Designing a minibinder against a Rhodococcus CobE/GbiG domain protein

The starting design is a helical minibinder of 83 residues that has no well-defined position on its target, a CobE/GbiG C-terminal domain-containing protein from Rhodococcus.

Target sequence: MTDRVVAGVGASSNAPIDGIVDAILAVVGADRTLVSVATIDTKADVLAPVAAALGVSSTSWTAEQLNRVSVPNPSARVRRETGTASVAEAAATLGSGGGRVVTPKTNIGAVSIALACAVD

Starting binder: SELEKLIKAAEKAEEAFRKGTALDFVNSSEFEKVLKTVKDGAIKSVLRMIKRLGRYSKFRNAESMLENVKREVEKLVKKAENQ

Computed backbone of the complex, before any changes:
């Protein structure tokens, strides 16, 4: 139950699709089930093939929606202003239906991954 | 012919997945040779999906990843038949 997660993907660059997939799987691990992937709407085209390779759905969220979400690192206001920390954790939260962040932002190369528990 | 190599690799990968030997298969010299030598970008992309299936065969989404491999192979087969 707590092992069903949504992966939020932030600060995507020109990283190859395979690299993003590998990063998500590394963070999710063998003991969790990935339900979906989520990102900011400007990266939806990058994330769609990632979701396809993983066999899950994807969601995208506007910057306005992401900025309204509380993130687990409240002392990280500066990090929210850089965009990377708030995108991964906020997209995971929104994509999970408001679930709790269970893995805070993890940077693997140019990719940031956070996990939130899927609600219900 | 590269498509035929993909079809055979996918069939062997599914068999290995069902036997619990998918990691051994994707690390085999047989599979690595196919992955290394195929040039078609779409076919190579699906071969990389097979590699990930084997690497992460204990991942709970592995069944979904296998289904996605099969779907992508079928798309390429249908594309070739409609040419």
């Amino acid at each position: 139950m707590t092992d069903r997660v949504v992966a939020g993907v932030g600060a995507s660059s020109n990283a190859p699709i395979d690299g993003i997939v590998d990063a998500i799987l590394a963070v999710v691990g063998a003991d969790r089930t990935l339900v979906s992937v989520a990102t900011i709407d400007t990266k939806a085209d990058v994330l769609a093939p990632v979701a396809a390779a993983l066999g899950v759905s994807s969601t995208s969220w506007t910057a306005e929606q992401l900025n309204r979400v509380s993130v687990p690192n409240p002392s990280a206001r500066v990090r929210r202003e850089t965009g990377t920390a708030s995108v991964a954790e906020a997209a995971a939260t929104l994509g999970s239906g408001g679930g709790r962040v269970v893995t805070p932002k993890t940077n693997i190369g140019a990719v940031s991954i956070a996990l939130a528990c899927a609600v219900d | 012919s590269e498509l035929e190599k993909l079809i055979k690799a996918a069939e062997k990968a599914e068999e290995a997945f069902r036997k619990g030997t998918a990691l051994d298969f994707v690390n085999s010299s047989e599979f690595e040779k196919v992955l290394k030598t195929v040039k078609d970008g779409a076919i190579k992309s699906v071969l990389r999906m097979i590699k990930r299936l084997g690497r992460y065969s204990k991942f709970r989404n592995a069944e979904s990843m296998l289904e996605n491999v099969k779907r992508e192979v079928e798309k390429l087969v249908k594309k070739a038949e409609n040419q």

All structures and outcomes here are computed predictions, and none has been checked by experiment. Each variant is made from the best design so far, called the incumbent, and compared with it. Edits are always to the binder.

What does N61D, which turns an amide in the binder's fifth helix into an acid, do to the starting design?

Prediction: Binding is expected to be weaker, so N61 stays. Neither design has a reliable placement on the target, which leaves no contacts to explain the difference.

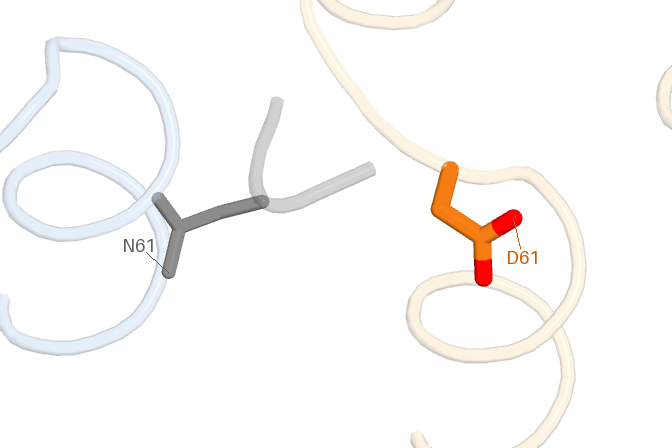
N61D, with the old binder laid onto the new pose, the old side chain gray and the new one orange; target residues, blue in close-ups, are too distant to be drawn. In every panel, a dashed line is a polar contact in that particular model; the text goes by what most predictions agree on, which may be fewer bonds.

How does F59S fare, replacing an aromatic ring in a binder loop with a small polar group?

Prediction: Predicted binding is stronger, and this variant becomes the incumbent. The binder now takes a definite position, with S59 grazing target L25, G29 and A30. Since serine contributes so little contact, the gain may come from removing a ring that keeps the loop from settling.

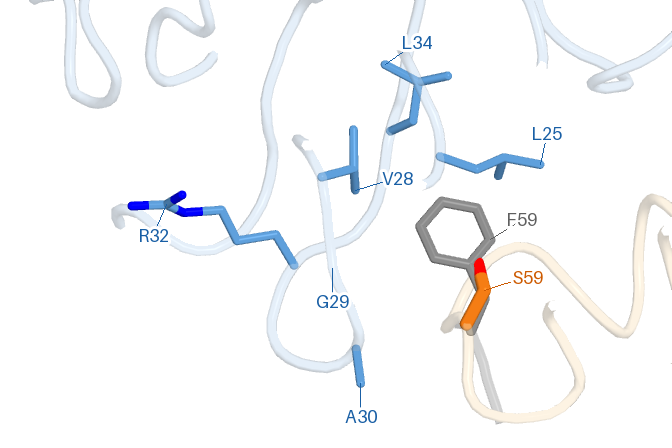
F59S beside target L25, V28, G29, A30, R32 and L34.

What follows from N61V, which puts a branched hydrophobic side chain in helix 5?

Prediction: The variant has weaker predicted binding and is dropped. N61 rests against target L34 and hydrogen bonds to its backbone. Valine's side chain cannot make that bond, which may be why the binder's placement becomes uncertain.

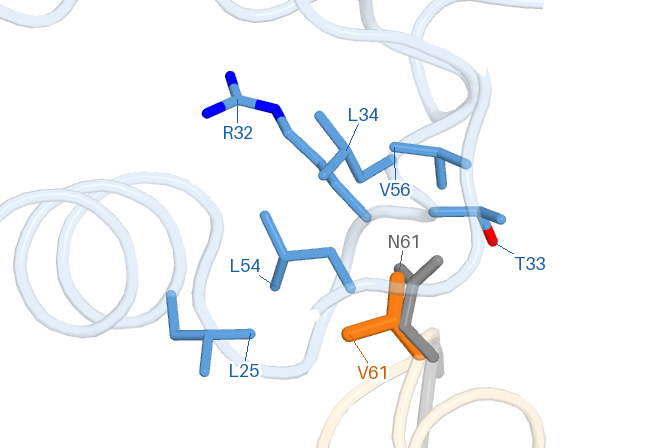
N61V laid onto the earlier design's pose, near target residues including T33 and L34.

What happens when S59D adds a negative charge to the loop?

Prediction: Predicted binding is far weaker, and S59 is kept. Serine's light contact with target L25, G29 and A30 gives way to an unsettled complex. With both phenylalanine and aspartate faring worse than serine, this spot seems to have room only for something small.

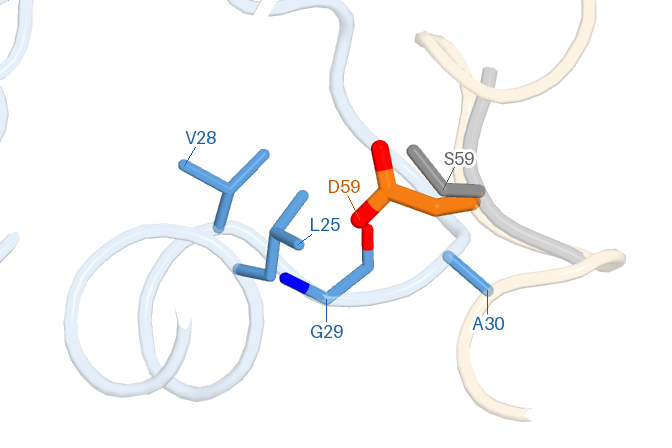
S59D laid onto the earlier design's pose, with target L25, V28, G29 and A30.

How does the design respond to R52E, a charge reversal in helix 4?

Prediction: Much weaker binding is predicted, so the incumbent stands. R52 forms salt bridges with target D18 and D22 and lies against V21 and L25. Glutamate would probably be repelled by those aspartates, and the variant finds no dependable position.

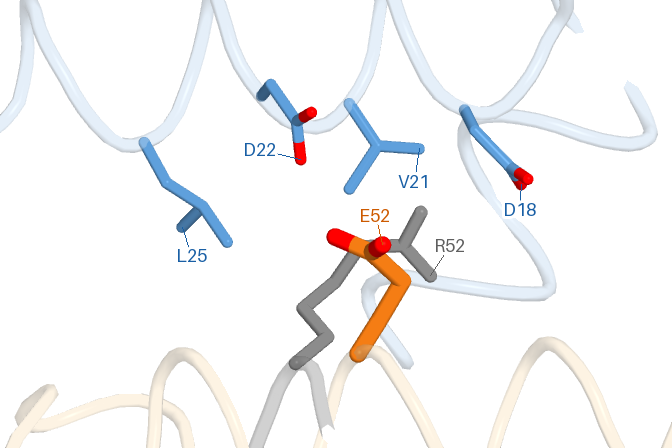
R52E with target D18, V21, D22 and L25.

Does K70R, an exchange of basic residues in helix 5, change anything?

Prediction: Predicted binding is essentially unchanged, and K70 remains. Neither side chain keeps a lasting contact with the target, consistent with a position outside the interface.

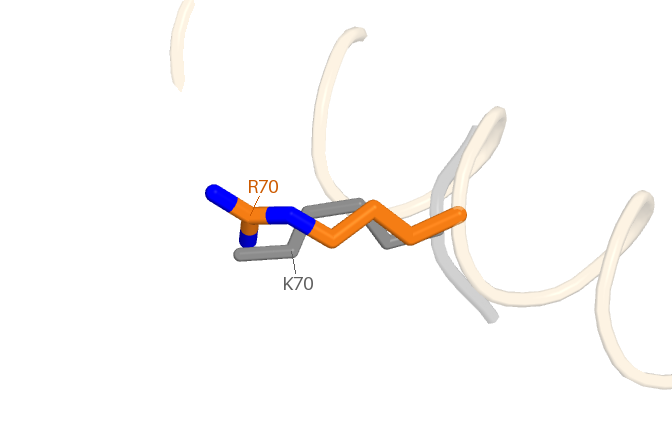
K70R, with no target residue near enough to be drawn.

What is the effect of R55V, which shortens a helix 4 side chain and removes its charge?

Prediction: Binding is computed to be weaker, and the edit is discarded. R55 only brushes target D22, while valine makes no persistent contact. Even a loosely placed positive charge may help beside this acidic patch.

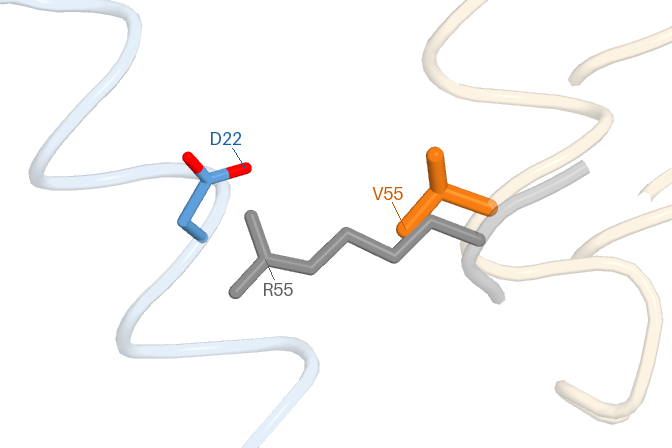
R55V and target D22.

How does N61D fare now that the binder carries S59?

Prediction: This time predicted binding is far weaker, and N61 again stays. The incumbent's packing and backbone hydrogen bond at target L34 are replaced by no clear arrangement. Asparagine's side chain can donate a hydrogen bond, unlike those of aspartate and valine, which could account for both results.

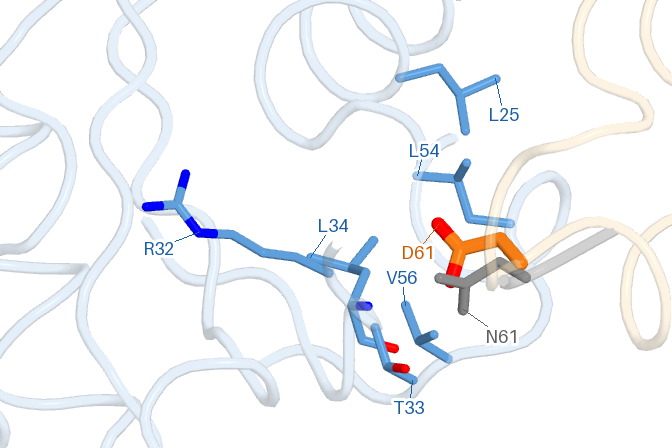
N61D laid onto the earlier design's pose, near target residues including R32, T33 and L34.

What comes of R52K, which keeps the positive charge but alters its shape?

Prediction: Predicted binding is weaker, so R52 is retained. Lysine preserves the salt bridges to target D18 and D22, but packs against D18 and V21 instead of V21 and L25. Elsewhere, binder Y56 gains a hydrogen bond to target D22 and binder M65 meets target L54, while binder N68 loses its bond to the backbone of target A53. Charge alone apparently does not define a good fit here.

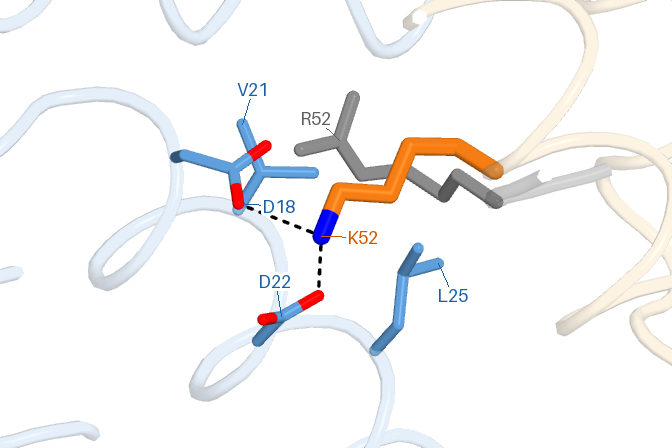
R52K among target D18, V21, D22 and L25.

What does R60L do, making a charged loop residue hydrophobic?

Prediction: It gives weaker predicted binding and is not kept. R60 forms a salt bridge with target D3, hydrogen bonds to the backbone of D31 and lies along D31, R32 and T33. Leucine's side chain offers neither polar interaction, a likely reason the binder no longer settles.

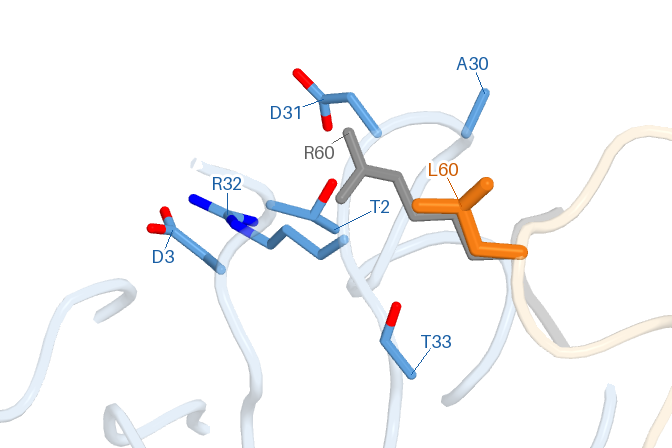
R60L near target residues including D3, D31, R32 and T33.

How does Y56W, a larger aromatic ring on helix 4, compare?

Prediction: Stronger binding is predicted, making this the incumbent. Tyrosine rests on target L25 alone, whereas tryptophan spreads over D22, L25 and A26 and hydrogen bonds to D22. The broad indole, with its NH donor, seems suited to a helix face that mixes nonpolar and acidic residues. Meanwhile, binder R52 shifts its packing from target L25 to D18, and binder S64 gains a hydrogen bond to the backbone of target L54.

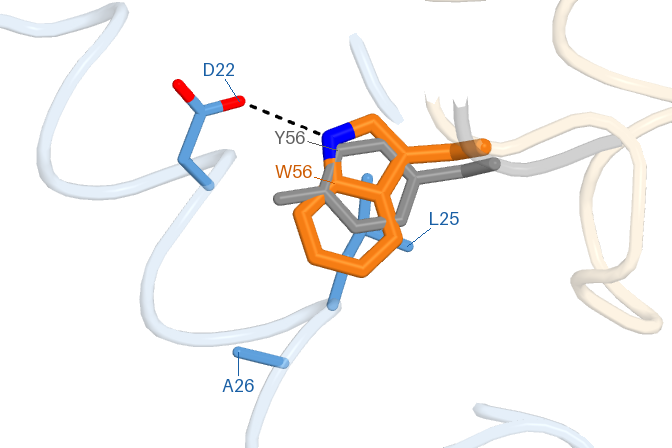
Y56W with target D22, L25 and A26.

What happens when R52Y trades a positive charge for a phenol ring?

Prediction: Predicted binding is stronger, and Y52 is carried forward with S59 and W56. The salt bridges to target D18 and D22 go, but tyrosine hydrogen bonds to D18, stays against D18 and V21, and also reaches A53. Binder M49 gains contact with target A53 and binder N68 with target G55, although binder S64 loses its hydrogen bond. A better fit plausibly outweighs the lost charge.

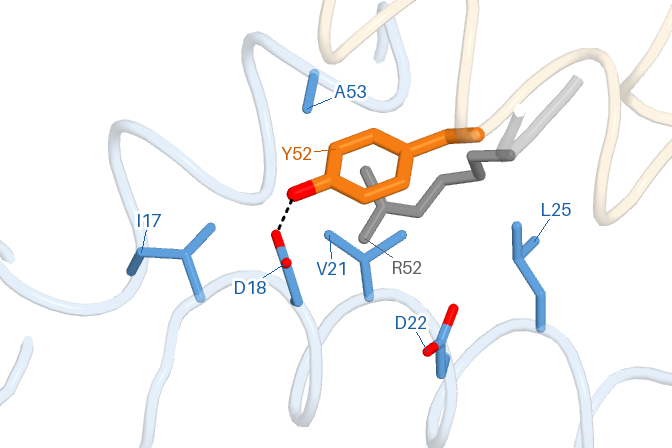
R52Y among target I17, D18, V21, D22, L25 and A53.

What results from reversing a loop charge with R60E?

Prediction: The variant's predicted binding is far weaker, so R60 stays. Arginine here pairs with target D3 and hydrogen bonds to the backbone of A30 and D31. Glutamate cannot donate those bonds and would face the acidic D3 and D31, which probably explains why no reliable complex emerges.

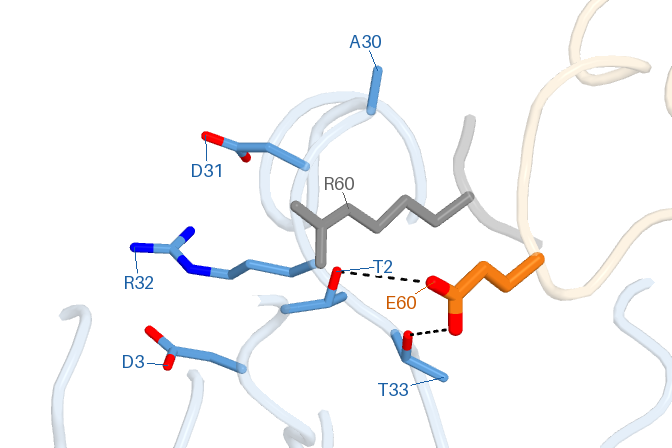
R60E near target T2, D3, A30, D31, R32 and T33.

Does E72N, which removes a negative charge from helix 5, make a difference?

Prediction: Binding is predicted to be stronger, and N72 joins the incumbent. Neither residue touches the target consistently, but binder K51 gains a salt bridge with target D18, and binder N68 a hydrogen bond to the backbone of target A53. The effect looks indirect, perhaps reflecting less repulsion from an acidic surface.

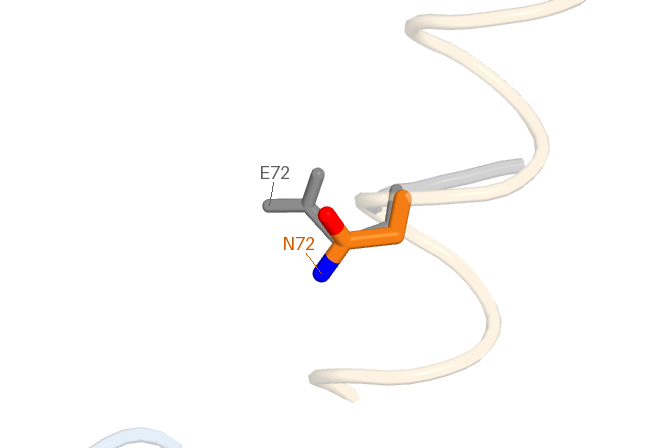
E72N, with no target residue within drawing distance.

How does Y52W fare, enlarging this aromatic side chain?

Prediction: Predicted binding is much weaker, and Y52 remains. Tryptophan still covers target D18, V21 and A53, but the hydrogen bond to D18 disappears, as does binder K51's salt bridge to that residue. The bulkier ring may disturb the polar geometry that tyrosine allows.

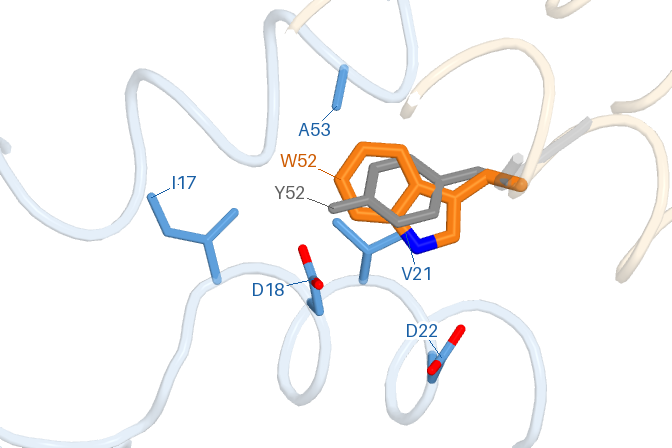
Y52W with target I17, D18, V21, D22 and A53.

What does R55K do, substituting one positive side chain for another?

Prediction: Predicted binding stays about level, so the incumbent keeps R55. By now this arginine forms a salt bridge with target D22, and lysine both preserves it and packs against D22. Taken with R55V, this suggests that a long, positive side chain is what matters.

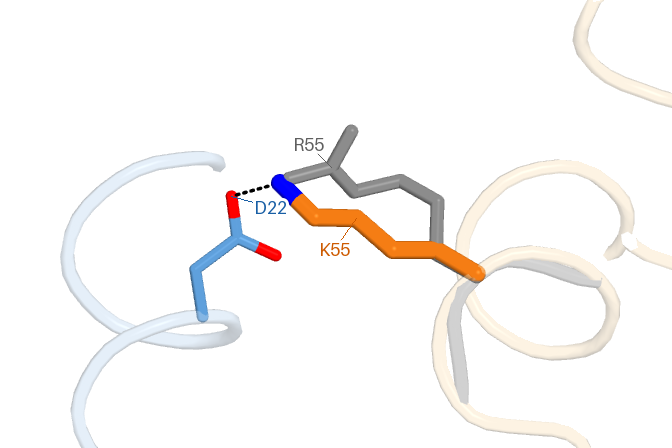
R55K and target D22.

What follows when R60G removes a loop side chain altogether?

Prediction: Far weaker binding is expected, and the edit is dropped. Glycine only skims target G29, A30 and R32, without arginine's salt bridge to D3 or its backbone hydrogen bonds. Those losses are the likely cause, and extra loop flexibility may add to the cost.

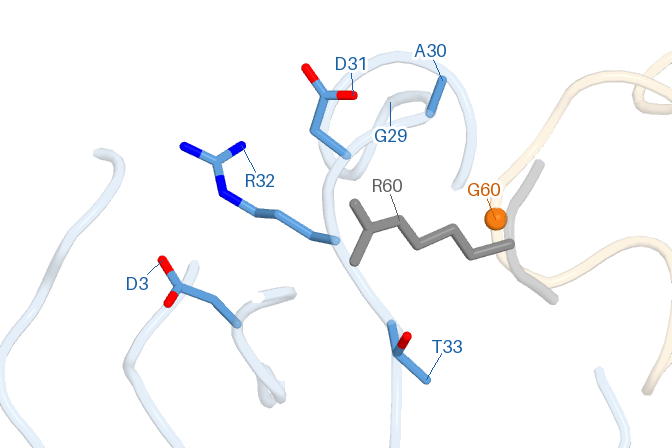
R60G near target D3, G29, A30, D31, R32 and T33.

How does N68D, an acid in place of a helix 5 amide, affect the design?

Prediction: Predicted binding becomes far weaker, so N68 stays. Asparagine hydrogen bonds to the backbone of target A52 and A53 and sits against G55, while the variant has no settled placement. Backbone carbonyls at the end of this target helix probably need a donor, which aspartate's side chain lacks.

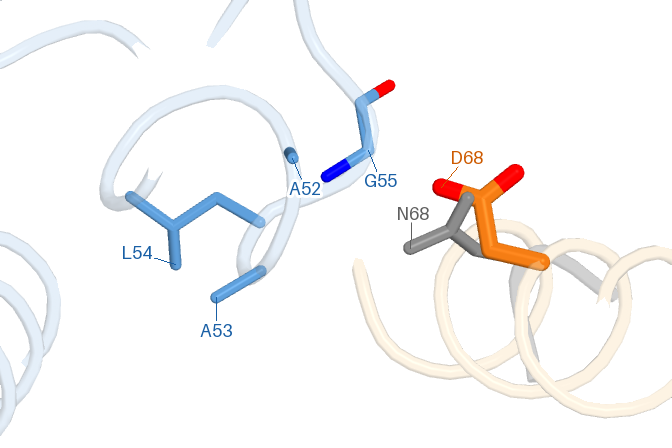
N68D beside target A52, A53, L54 and G55.

What is the effect of M65V, a shorter, branched hydrophobic residue in helix 5?

Prediction: Binding is modelled as much weaker, and M65 is kept. Methionine reaches target L25 and L54, but with valine the binder's position is unresolved. Valine may be too short to span these leucines, and it is also less favorable in a helix.

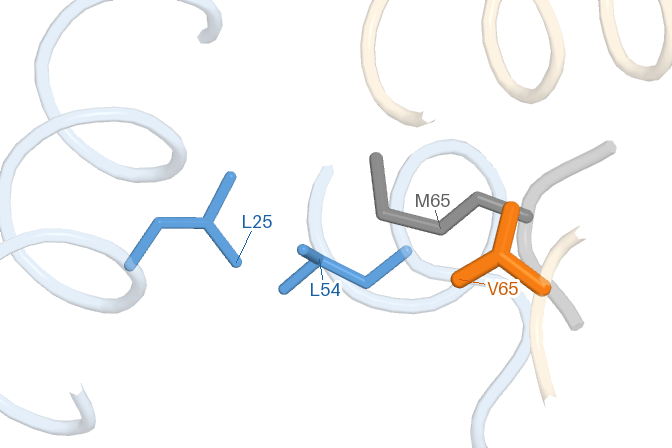
M65V with target L25 and L54.

The best design overall carries R52Y/Y56W/F59S/E72N. It has a well-defined modelled interface and far stronger predicted binding than the start.

Final binder: SELEKLIKAAEKAEEAFRKGTALDFVNSSEFEKVLKTVKDGAIKSVLRMIKYLGRWSKSRNAESMLENVKRNVEKLVKKAENQ

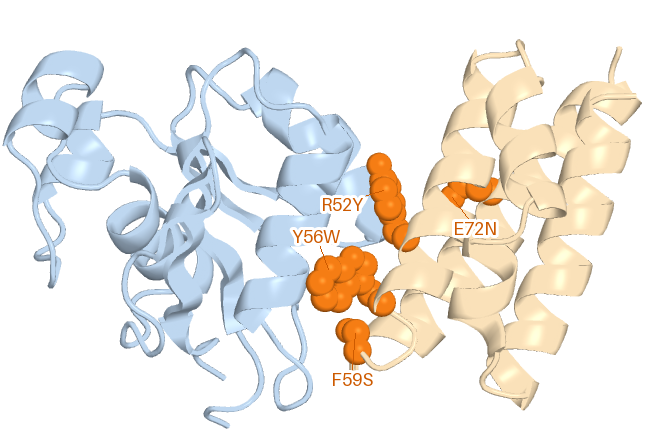
The whole final complex, with the target pale blue, the binder pale orange and side chains that differ from the start as orange spheres.

Against the target helix bearing D18, V21, D22 and L25, the predictions favor aromatic residues that both pack and hydrogen bond: tyrosine at binder position 52 and tryptophan at 56. Positive charges flank them, with binder K51 facing target D18 and arginine or lysine at binder position 55 facing target D22. The binder's loop does best with a small serine at 59 and with arginine at 60, which reaches target D3 and the backbone of target A30 and D31. In helix 5, the preferred residues are asparagines at 61 and 68 for hydrogen bonds to the target backbone, methionine at 65 for the target's leucines, and neutral asparagine over glutamate at 72.

The predictions argue against acidic residues at binder positions 52, 59, 60, 61 and 68, and against valine at 55, 61 and 65. They also disfavor phenylalanine at 59, leucine or glycine at 60, and lysine or tryptophan at 52.